User: Which surface of the target does this antibody Fv cover? The target is a MADF domain-containing protein from Obtectomera, possibly just one domain of it.

Target sequence: MDKEDSIRLIQLYGSFKMLWDSKDPDHLNKSKREDCWRKISKEMKLPIPELKKKLDSLTGSYRREKSKQRKSNITGSGKDSFI

Starting design: VH: QVQLVQSGAEVKKPGSSVKVSCKASGGVYVYYIFGWVRQAPGQGLEWVGSVHDDNNKANYARKFQGRVTITADKSSNIAYMELTSLRFEDTAVYYCARILPGLGYLLGLGPPTNFDVWGQGTTVTVSS VL: QSALTQPPSASGSPGQSVTISCTGTYNNIGKYDSVSWYQQHAGKVPKLMIFEVNIQFSGVPDRFSGSKSGNTASLTVSGLQAEDEADYYCSSYDSSLKEVVFGGGTKLTVL

Co-folded model of the target and the binder:
Amino acid sequence: MDKEDSIRLIQLYGSFKMLWDSKDPDHLNKSKREDCWRKISKEMKLPIPELKKKLDSLTGSYRREKSKQRKSNITGSGKDSFI
Amino acid sequence: QVQLVQSGAEVKKPGSSVKVSCKASGGVYVYYIFGWVRQAPGQGLEWVGSVHDDNNKANYARKFQGRVTITADKSSNIAYMELTSLRFEDTAVYYCARILPGLGYLLGLGPPTNFDVWGQGTTVTVSS
Amino acid sequence: QSALTQPPSASGSPGQSVTISCTGTYNNIGKYDSVSWYQQHAGKVPKLMIFEVNIQFSGVPDRFSGSKSGNTASLTVSGLQAEDEADYYCSSYDSSLKEVVFGGGTKLTVL
């Protein structure tokens, strides 16, 4: 999966708020979560397990890069919508 | 391929109001943050505000607070910006733009500030 | 005045590199990795080039790169080409204002 596909995966995943926002009413709904992943899989033309593994790798790499930053840049709650 | 199509140009008198629409079409995306950015003739870009289409929560630049209302209709995929008490200095091109969350926002580590798709712009001219 | 400071102009010859600076404060550029860069050709709509400081958007050539140090972000355009002639704007979230703020823009000329 190249850079363009990785950006596209992140954008698709981000547009399905219920997959990543624990406050979404459907966050724990297994059937609706699977529907979201089927849509992502169809758009990416890749199997769901491969997409989930790649997303885990991307988020792990992102967190490792941010942990190199000093304490002054650490964000806390995740509640802020910002804008 | 998401596209944002805006309503047509407007000519308004001082003291009146304008309401600009922005329709999103295409793609498989469910959740949008719609941003509004304006550009006066020969000037730079200026953020007006944004709205989350899932809950219709809006945030406005302080400069426009009290004069602007930004809304989204998720069922039609249309966002609106209404600006009231128009002045000559409100003459500008008004862009809508989409923000999709990046990894920073998805992980609770930062703001969602990447305007990745832009509408064609709506020219608003305030003239007596 | 713009919350983020950019030089009003920059220039380079074809094949050279040009760096455009964007200076703000801790409350905007320093605090979060929220810097974006937009290219705008005359009469056209803005186009996202770089987001989250250093991530190239889809379809953007590798010769466009971003970075930041402290409260200053930078856009570097290497291998300068005639079509790179445009206005360039930086943007960031500002945590004190709770707004998106833009730089005043830099007109890049290819000599």

Expert: It covers a helical face that includes Q11, G14, K17 and W20, a second helical stretch from L58 to K66, and the tail residues F82 and I83. Target residues have no prefix, while H: and L: mark the binder's heavy and light chains, each numbered sequentially. All structures and binding outcomes here are computed predictions, and none comes from an experiment.

Each variant is made from, and compared with, the best design so far, called the reference.

User: H:L100, in CDR-H3, rests against Q11. If H:L100T were made, would binding suffer?

Expert: No, it is predicted to hold steady, and the starting design remains the reference. Threonine also rests against Q11, which suggests that a smaller, more polar side chain is enough for this contact.

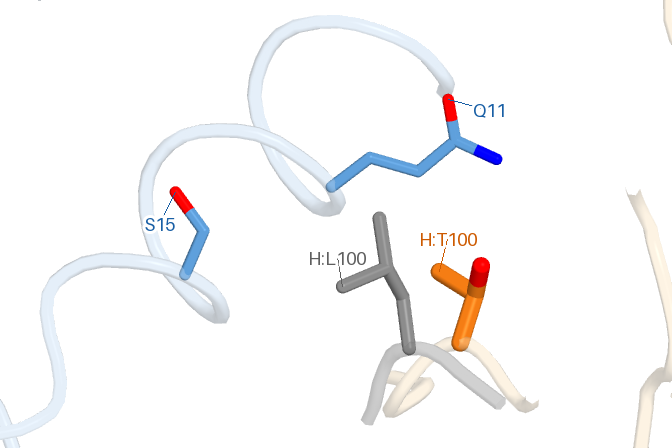
H:L100T beside Q11 and S15, with the old side chain gray, the new one orange and target residues blue. The close-ups each come from a single predicted structure, whose polar contacts are dashed; the discussion ignores those that don't recur across predictions.

User: H:H52, in CDR-H2, hydrogen bonds to the backbone of I83. Is H:H52V bad news for binding?

Expert: Yes, the prediction is bad news, so histidine stays. Valine only grazes K17 and I83, and H:W47, H:Y105 and L:Y93 lose packing against the tail. Its side chain cannot form the hydrogen bond, which probably helps hold the tail in place.

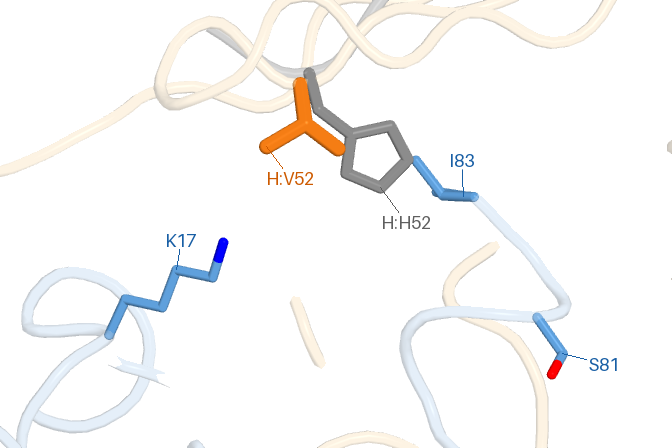
H:H52V with target residues K17, S81 and I83.

User: H:G104, in CDR-H3, just brushes Y62. Does H:G104F weaken the interaction?

Expert: Yes, the modelled interaction weakens, and glycine is kept. Phenylalanine lies against Y62, and L:E52 gains a hydrogen bond to that residue, so the contacts do not explain the loss. The loop may need glycine's backbone freedom.

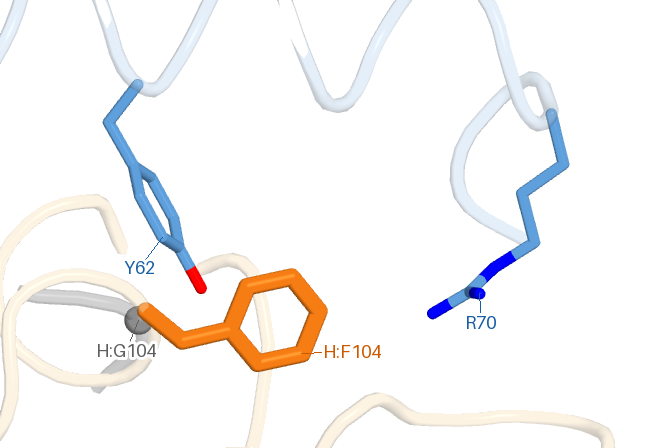
H:G104F with target residues Y62 and R70.

User: Back at H:H52 and its bond to the I83 backbone, would binding suffer with H:H52E?

Expert: Yes, predicted binding suffers, and the reference is unchanged. Glutamate forms a salt bridge with K17, but the bond to I83 goes, as does packing on I83 by H:W47, L:Y93 and L:V100. Both replacements point to histidine securing the tail.

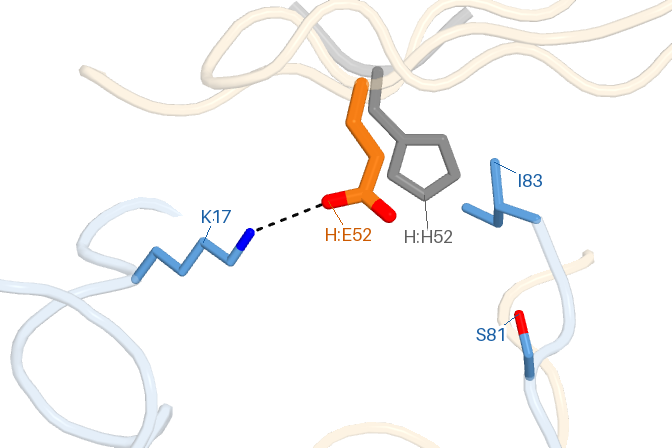
H:H52E with target residues K17, S81 and I83.

User: H:L109, in CDR-H3, leans on Y62. Is H:L109D bad news for the binder?

Expert: No, it is predicted to be good news, and this variant becomes the reference. Aspartate still touches Y62, hydrogen bonds to it and pairs with R70, although H:L107 loses packing on R63 and L:D33 on K66. A side chain with a polar group may suit this basic patch better than leucine.

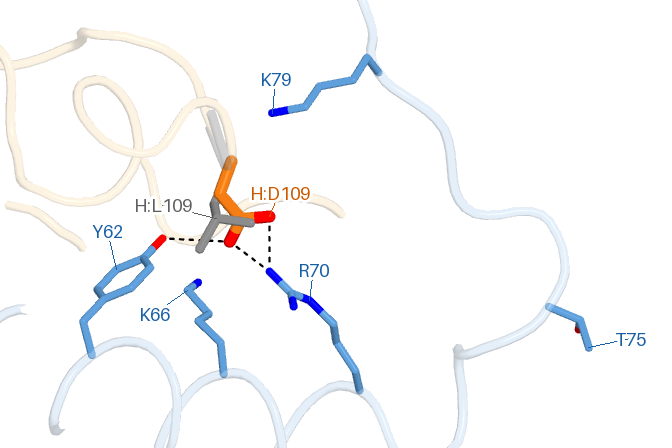
H:L109D with target residues Y62, K66, R70, T75 and K79.

User: H:D54, in CDR-H2, sits against K17 in a salt bridge. Does H:D54E loosen the interaction?

Expert: Yes, it is computed to loosen, so aspartate stays. Glutamate finds no lasting contact, H:Y31 loses its bond to S15 and its packing on W20, and H:W47 leaves I83. The charge is the same, so the extra length is the likely problem.

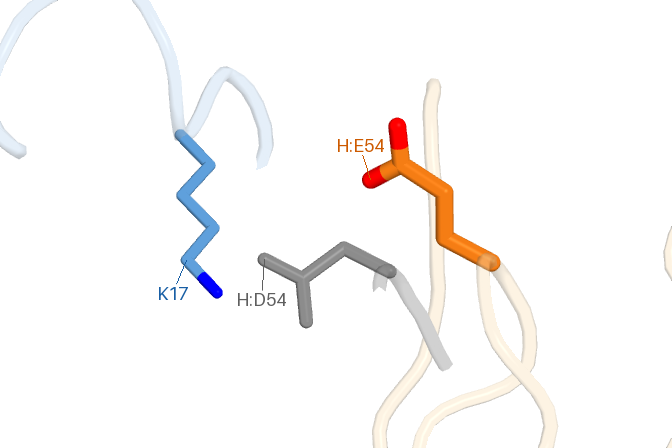
H:D54E with target residue K17.

User: H:Y31, in CDR-H1, shares a backbone hydrogen bond with S15 and lies against S15, K17 and W20. If H:Y31H were made, would binding suffer?

Expert: Yes, it is expected to suffer, and tyrosine is kept. Histidine preserves the backbone bond but packs only against K17, while H:D116 loses its hydrogen bond to Q11. The smaller ring probably cannot span this patch.

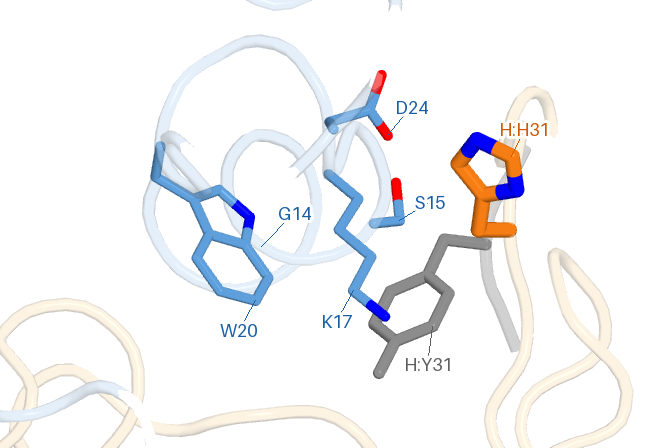
H:Y31H with target residues G14, S15, K17, W20 and D24.

User: H:V28, in CDR-H1, touches E43. Is H:V28T bad news for binding?

Expert: No, the prediction is neither good nor bad, so valine stays. Threonine touches K39 instead, while H:Y29 loses contact with L12 and H:D116 its bond to Q11. This part of the interface seems to tolerate some rearrangement.

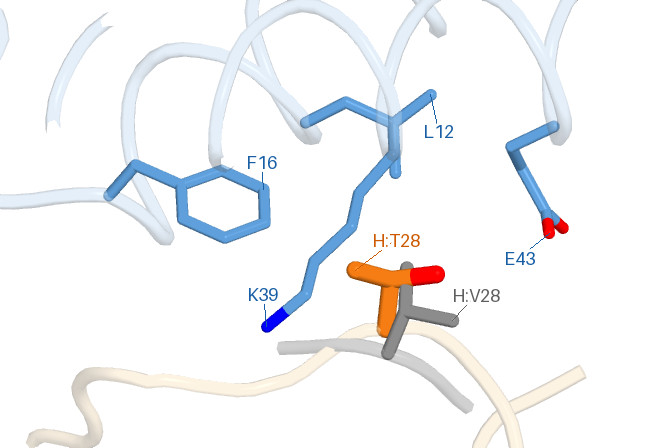
H:V28T with target residues L12, F16, K39 and E43.

User: H:G110, in CDR-H3, hardly reaches F82. Does H:G110F weaken the interaction?

Expert: No, its predicted strength is essentially unaffected, and the reference stands. The binder shifts on the target, with phenylalanine skimming Y62. H:L107 regains R63, while H:W47, H:H52 and H:N59 lose contacts with I83, so gains and losses may cancel.

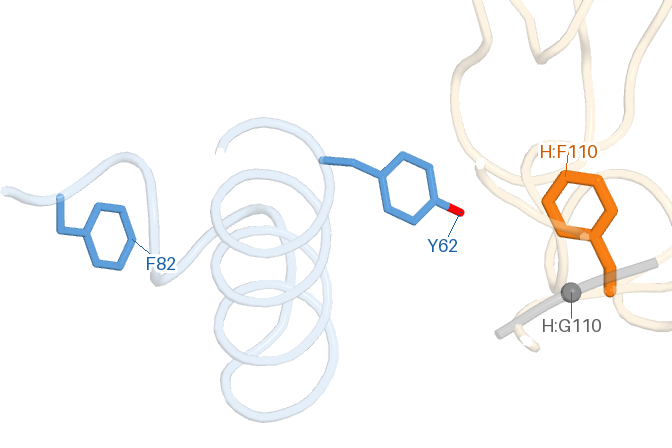
H:G110F with target residues Y62 and F82.

User: H:Y105, in CDR-H3, presses against W20. Would binding suffer with H:Y105H?

Expert: Yes, modelled binding suffers, so tyrosine stays. Histidine contacts F82 rather than W20, and H:D109 stops packing against Y62. As at H:Y31, the larger ring appears better able to cover the tryptophan.

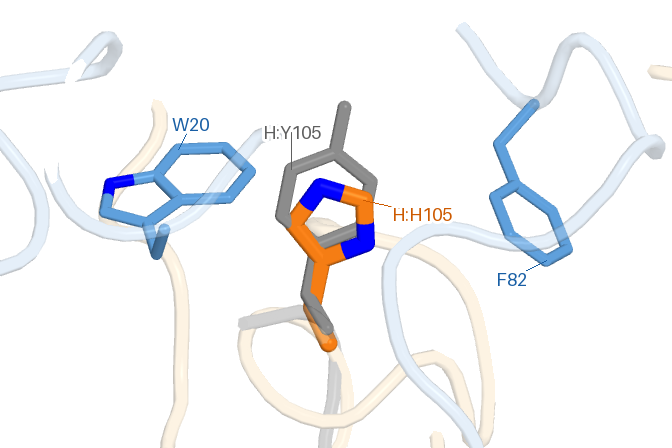
H:Y105H with target residues W20 and F82.

User: H:L103, in CDR-H3, nestles among I10, L58 and Y62. Is H:L103V bad news?

Expert: Yes, it is bad news for predicted binding, and leucine is kept. Valine holds I10 and Y62 but trades L58 for T59, and H:L106 loses G14. Despite contacts gained elsewhere, the shorter side chain probably fills this hydrophobic space between helices less well.

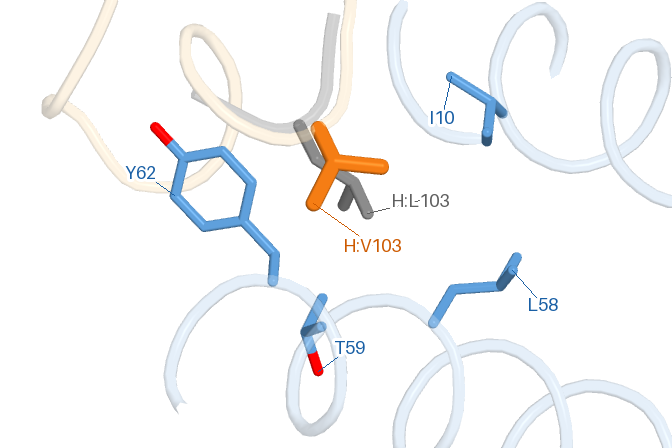
H:L103V with target residues I10, L58, T59 and Y62.

User: H:V30, in CDR-H1, touches F16 and shares a backbone hydrogen bond with S15. Does H:V30D weaken the interaction?

Expert: No, the interaction is predicted to tighten, and the mutation joins H:L109D in the reference. Aspartate makes the same contacts as valine, and L:F51 loses its packing on I7, so the contacts leave the gain unexplained.

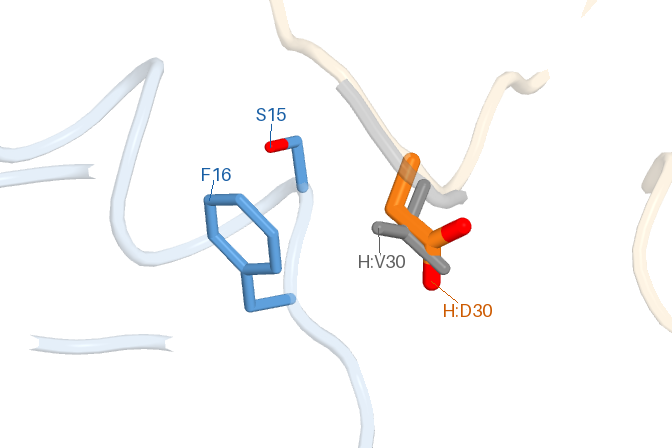
H:V30D with target residues S15 and F16.

User: H:P101, in CDR-H3, lies over G14. If H:P101L were made, would binding suffer?

Expert: No, computed binding actually improves, and this becomes the reference. Leucine covers Q11 and G14, and its backbone hydrogen bonds to Q11. L:F51 regains I7, though H:D30, H:D116 and L:S58 lose hydrogen bonds. Replacing proline frees a backbone NH and lengthens the side chain, either of which may improve the fit against the helix.

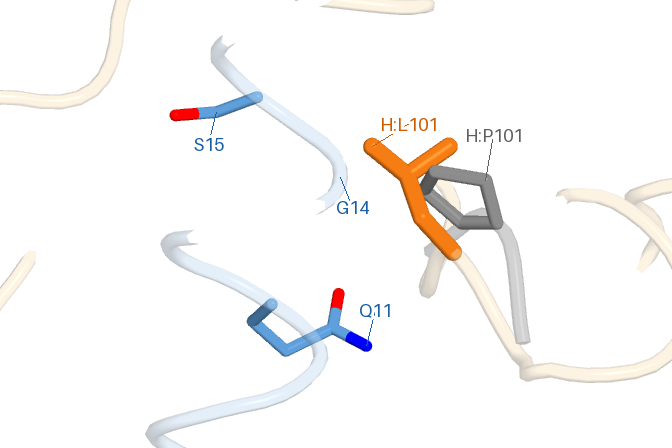
H:P101L with target residues Q11, G14 and S15.

User: H:L106, in CDR-H3, tucks against Y13, G14 and W20. Is H:L106M bad news for binding?

Expert: No, it is predicted to be neutral and is not carried forward. Methionine meets the same residues, suggesting that another hydrophobic side chain of similar size serves equally well.

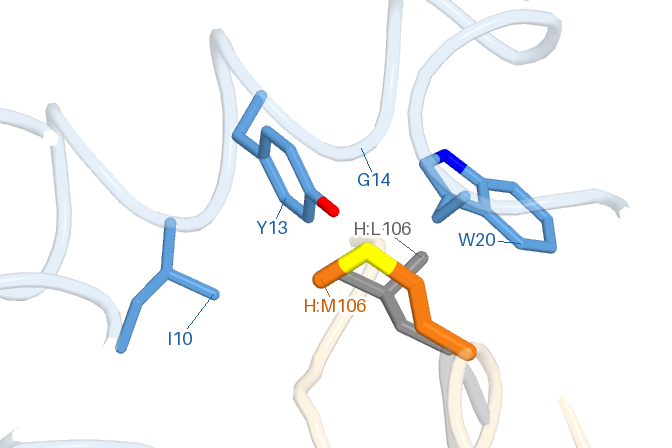
H:L106M with target residues I10, Y13, G14 and W20.

User: H:G27, in CDR-H1, has no consistent contact with the target. Does H:G27E weaken the interaction?

Expert: No, modelled binding is essentially unaffected, and glycine stays. Glutamate lands near the similarly charged E43. H:Y29 loses L12, and Q11 hydrogen bonds to H:D116 in place of H:L101. Water may soften the repulsion.

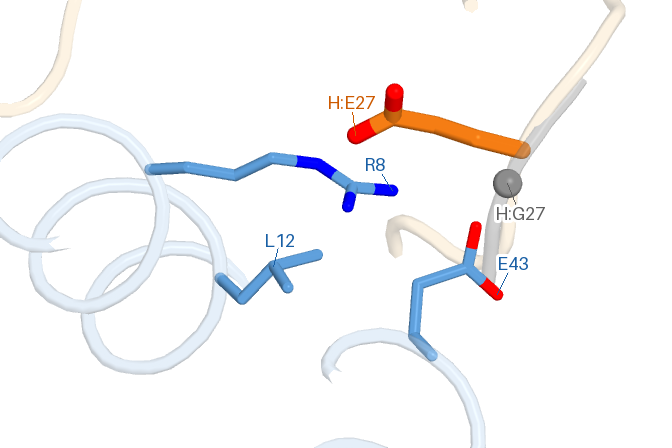
H:G27E with target residues R8, L12 and E43.

User: H:N59, in CDR-H2, rests on I83. Would binding suffer with H:N59W?

Expert: No, it is expected to hold steady, so asparagine stays. Tryptophan reaches both F82 and I83, but L:K31 loses a salt bridge with D80, which may offset the added packing.

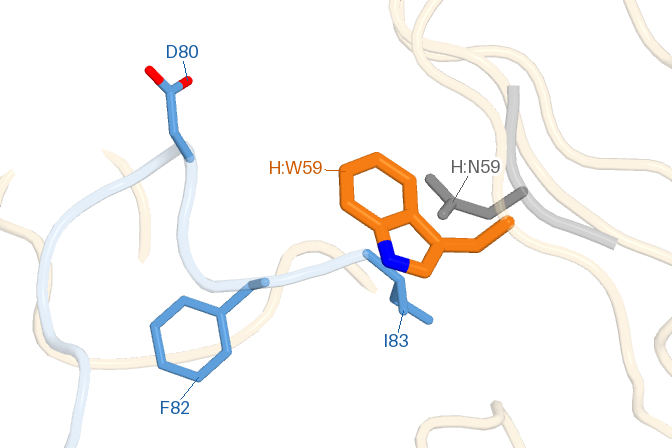
H:N59W with target residues D80, F82 and I83.

User: L:D33, in CDR-L1, forms a salt bridge with K66. Is L:D33E bad news?

Expert: No, predicted binding is neither better nor worse, and the reference stands. Glutamate only brushes K66 and Q69, while H:D109 now packs against K66. The salt bridge seems dispensable or readily compensated.

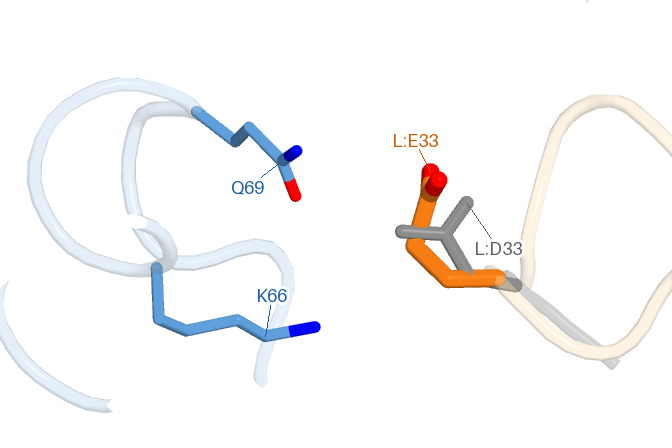
L:D33E with target residues K66 and Q69.

User: H:L106 contacts Y13, G14 and W20, H:D109 touches and hydrogen bonds to Y62, and L:K31, in CDR-L1, pairs with D80. Does H:L106I/H:D109Y/L:K31R weaken the interaction?

Expert: No, the predicted interaction tightens, and all three mutations enter the reference. H:I106 keeps the same partners, H:Y109 spreads across Y62, R63, K66 and I74, and H:L107 regains R63. L:R31 gives up the salt bridge and scarcely reaches N73. Broader packing is a plausible reason, but no mutation is tested alone, so none can take the credit.

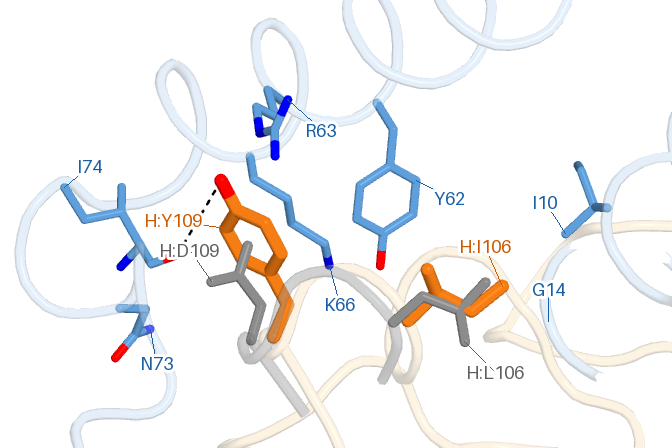
H:D109Y and H:L106I with target residues I10, G14, Y62, R63, K66, N73 and I74.

User: Which design is best overall?

Expert: The one carrying H:V30D/H:P101L/H:L106I/H:L109Y/L:K31R relative to the start. It is predicted to bind far better than the starting design, and its interface is modelled with confidence.

Final design: VH: QVQLVQSGAEVKKPGSSVKVSCKASGGVYDYYIFGWVRQAPGQGLEWVGSVHDDNNKANYARKFQGRVTITADKSSNIAYMELTSLRFEDTAVYYCARILLGLGYILGYGPPTNFDVWGQGTTVTVSS VL: QSALTQPPSASGSPGQSVTISCTGTYNNIGRYDSVSWYQQHAGKVPKLMIFEVNIQFSGVPDRFSGSKSGNTASLTVSGLQAEDEADYYCSSYDSSLKEVVFGGGTKLTVL

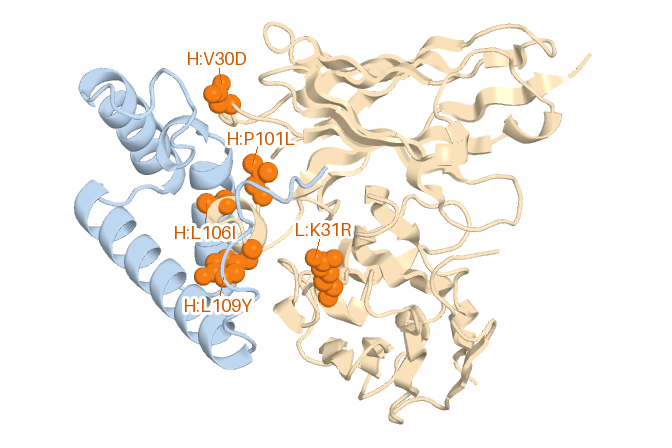
The final complex, with the target pale blue, the binder pale orange and side chains that differ from the start as orange spheres.

User: What does this target want from a binder?

Expert: The predictions favor a largely hydrophobic CDR-H3 laid across the helices. That means leucine at H:101 over Q11 and G14, leucine at H:103 reaching I10, L58 and Y62, and a medium-sized hydrophobic side chain at H:106. Tyrosines at H:31 and H:105 cover W20. At H:109, beside Y62, aspartate is favored over leucine, while tyrosine is supported only in combination with other mutations.

Around that core, they favor histidine at H:52 for the I83 backbone, the short aspartate at H:54 for K17, and aspartate at H:30 for reasons that remain unclear. The substitutions tried at H:27, H:28, H:59, H:100, H:110 and L:33 make little difference.

The changes to avoid, by these predictions, are shrinking H:Y31, H:L103 or H:Y105, lengthening H:D54, putting a bulky ring at H:G104, and giving up the hold of H:H52 on the tail, even in exchange for a salt bridge.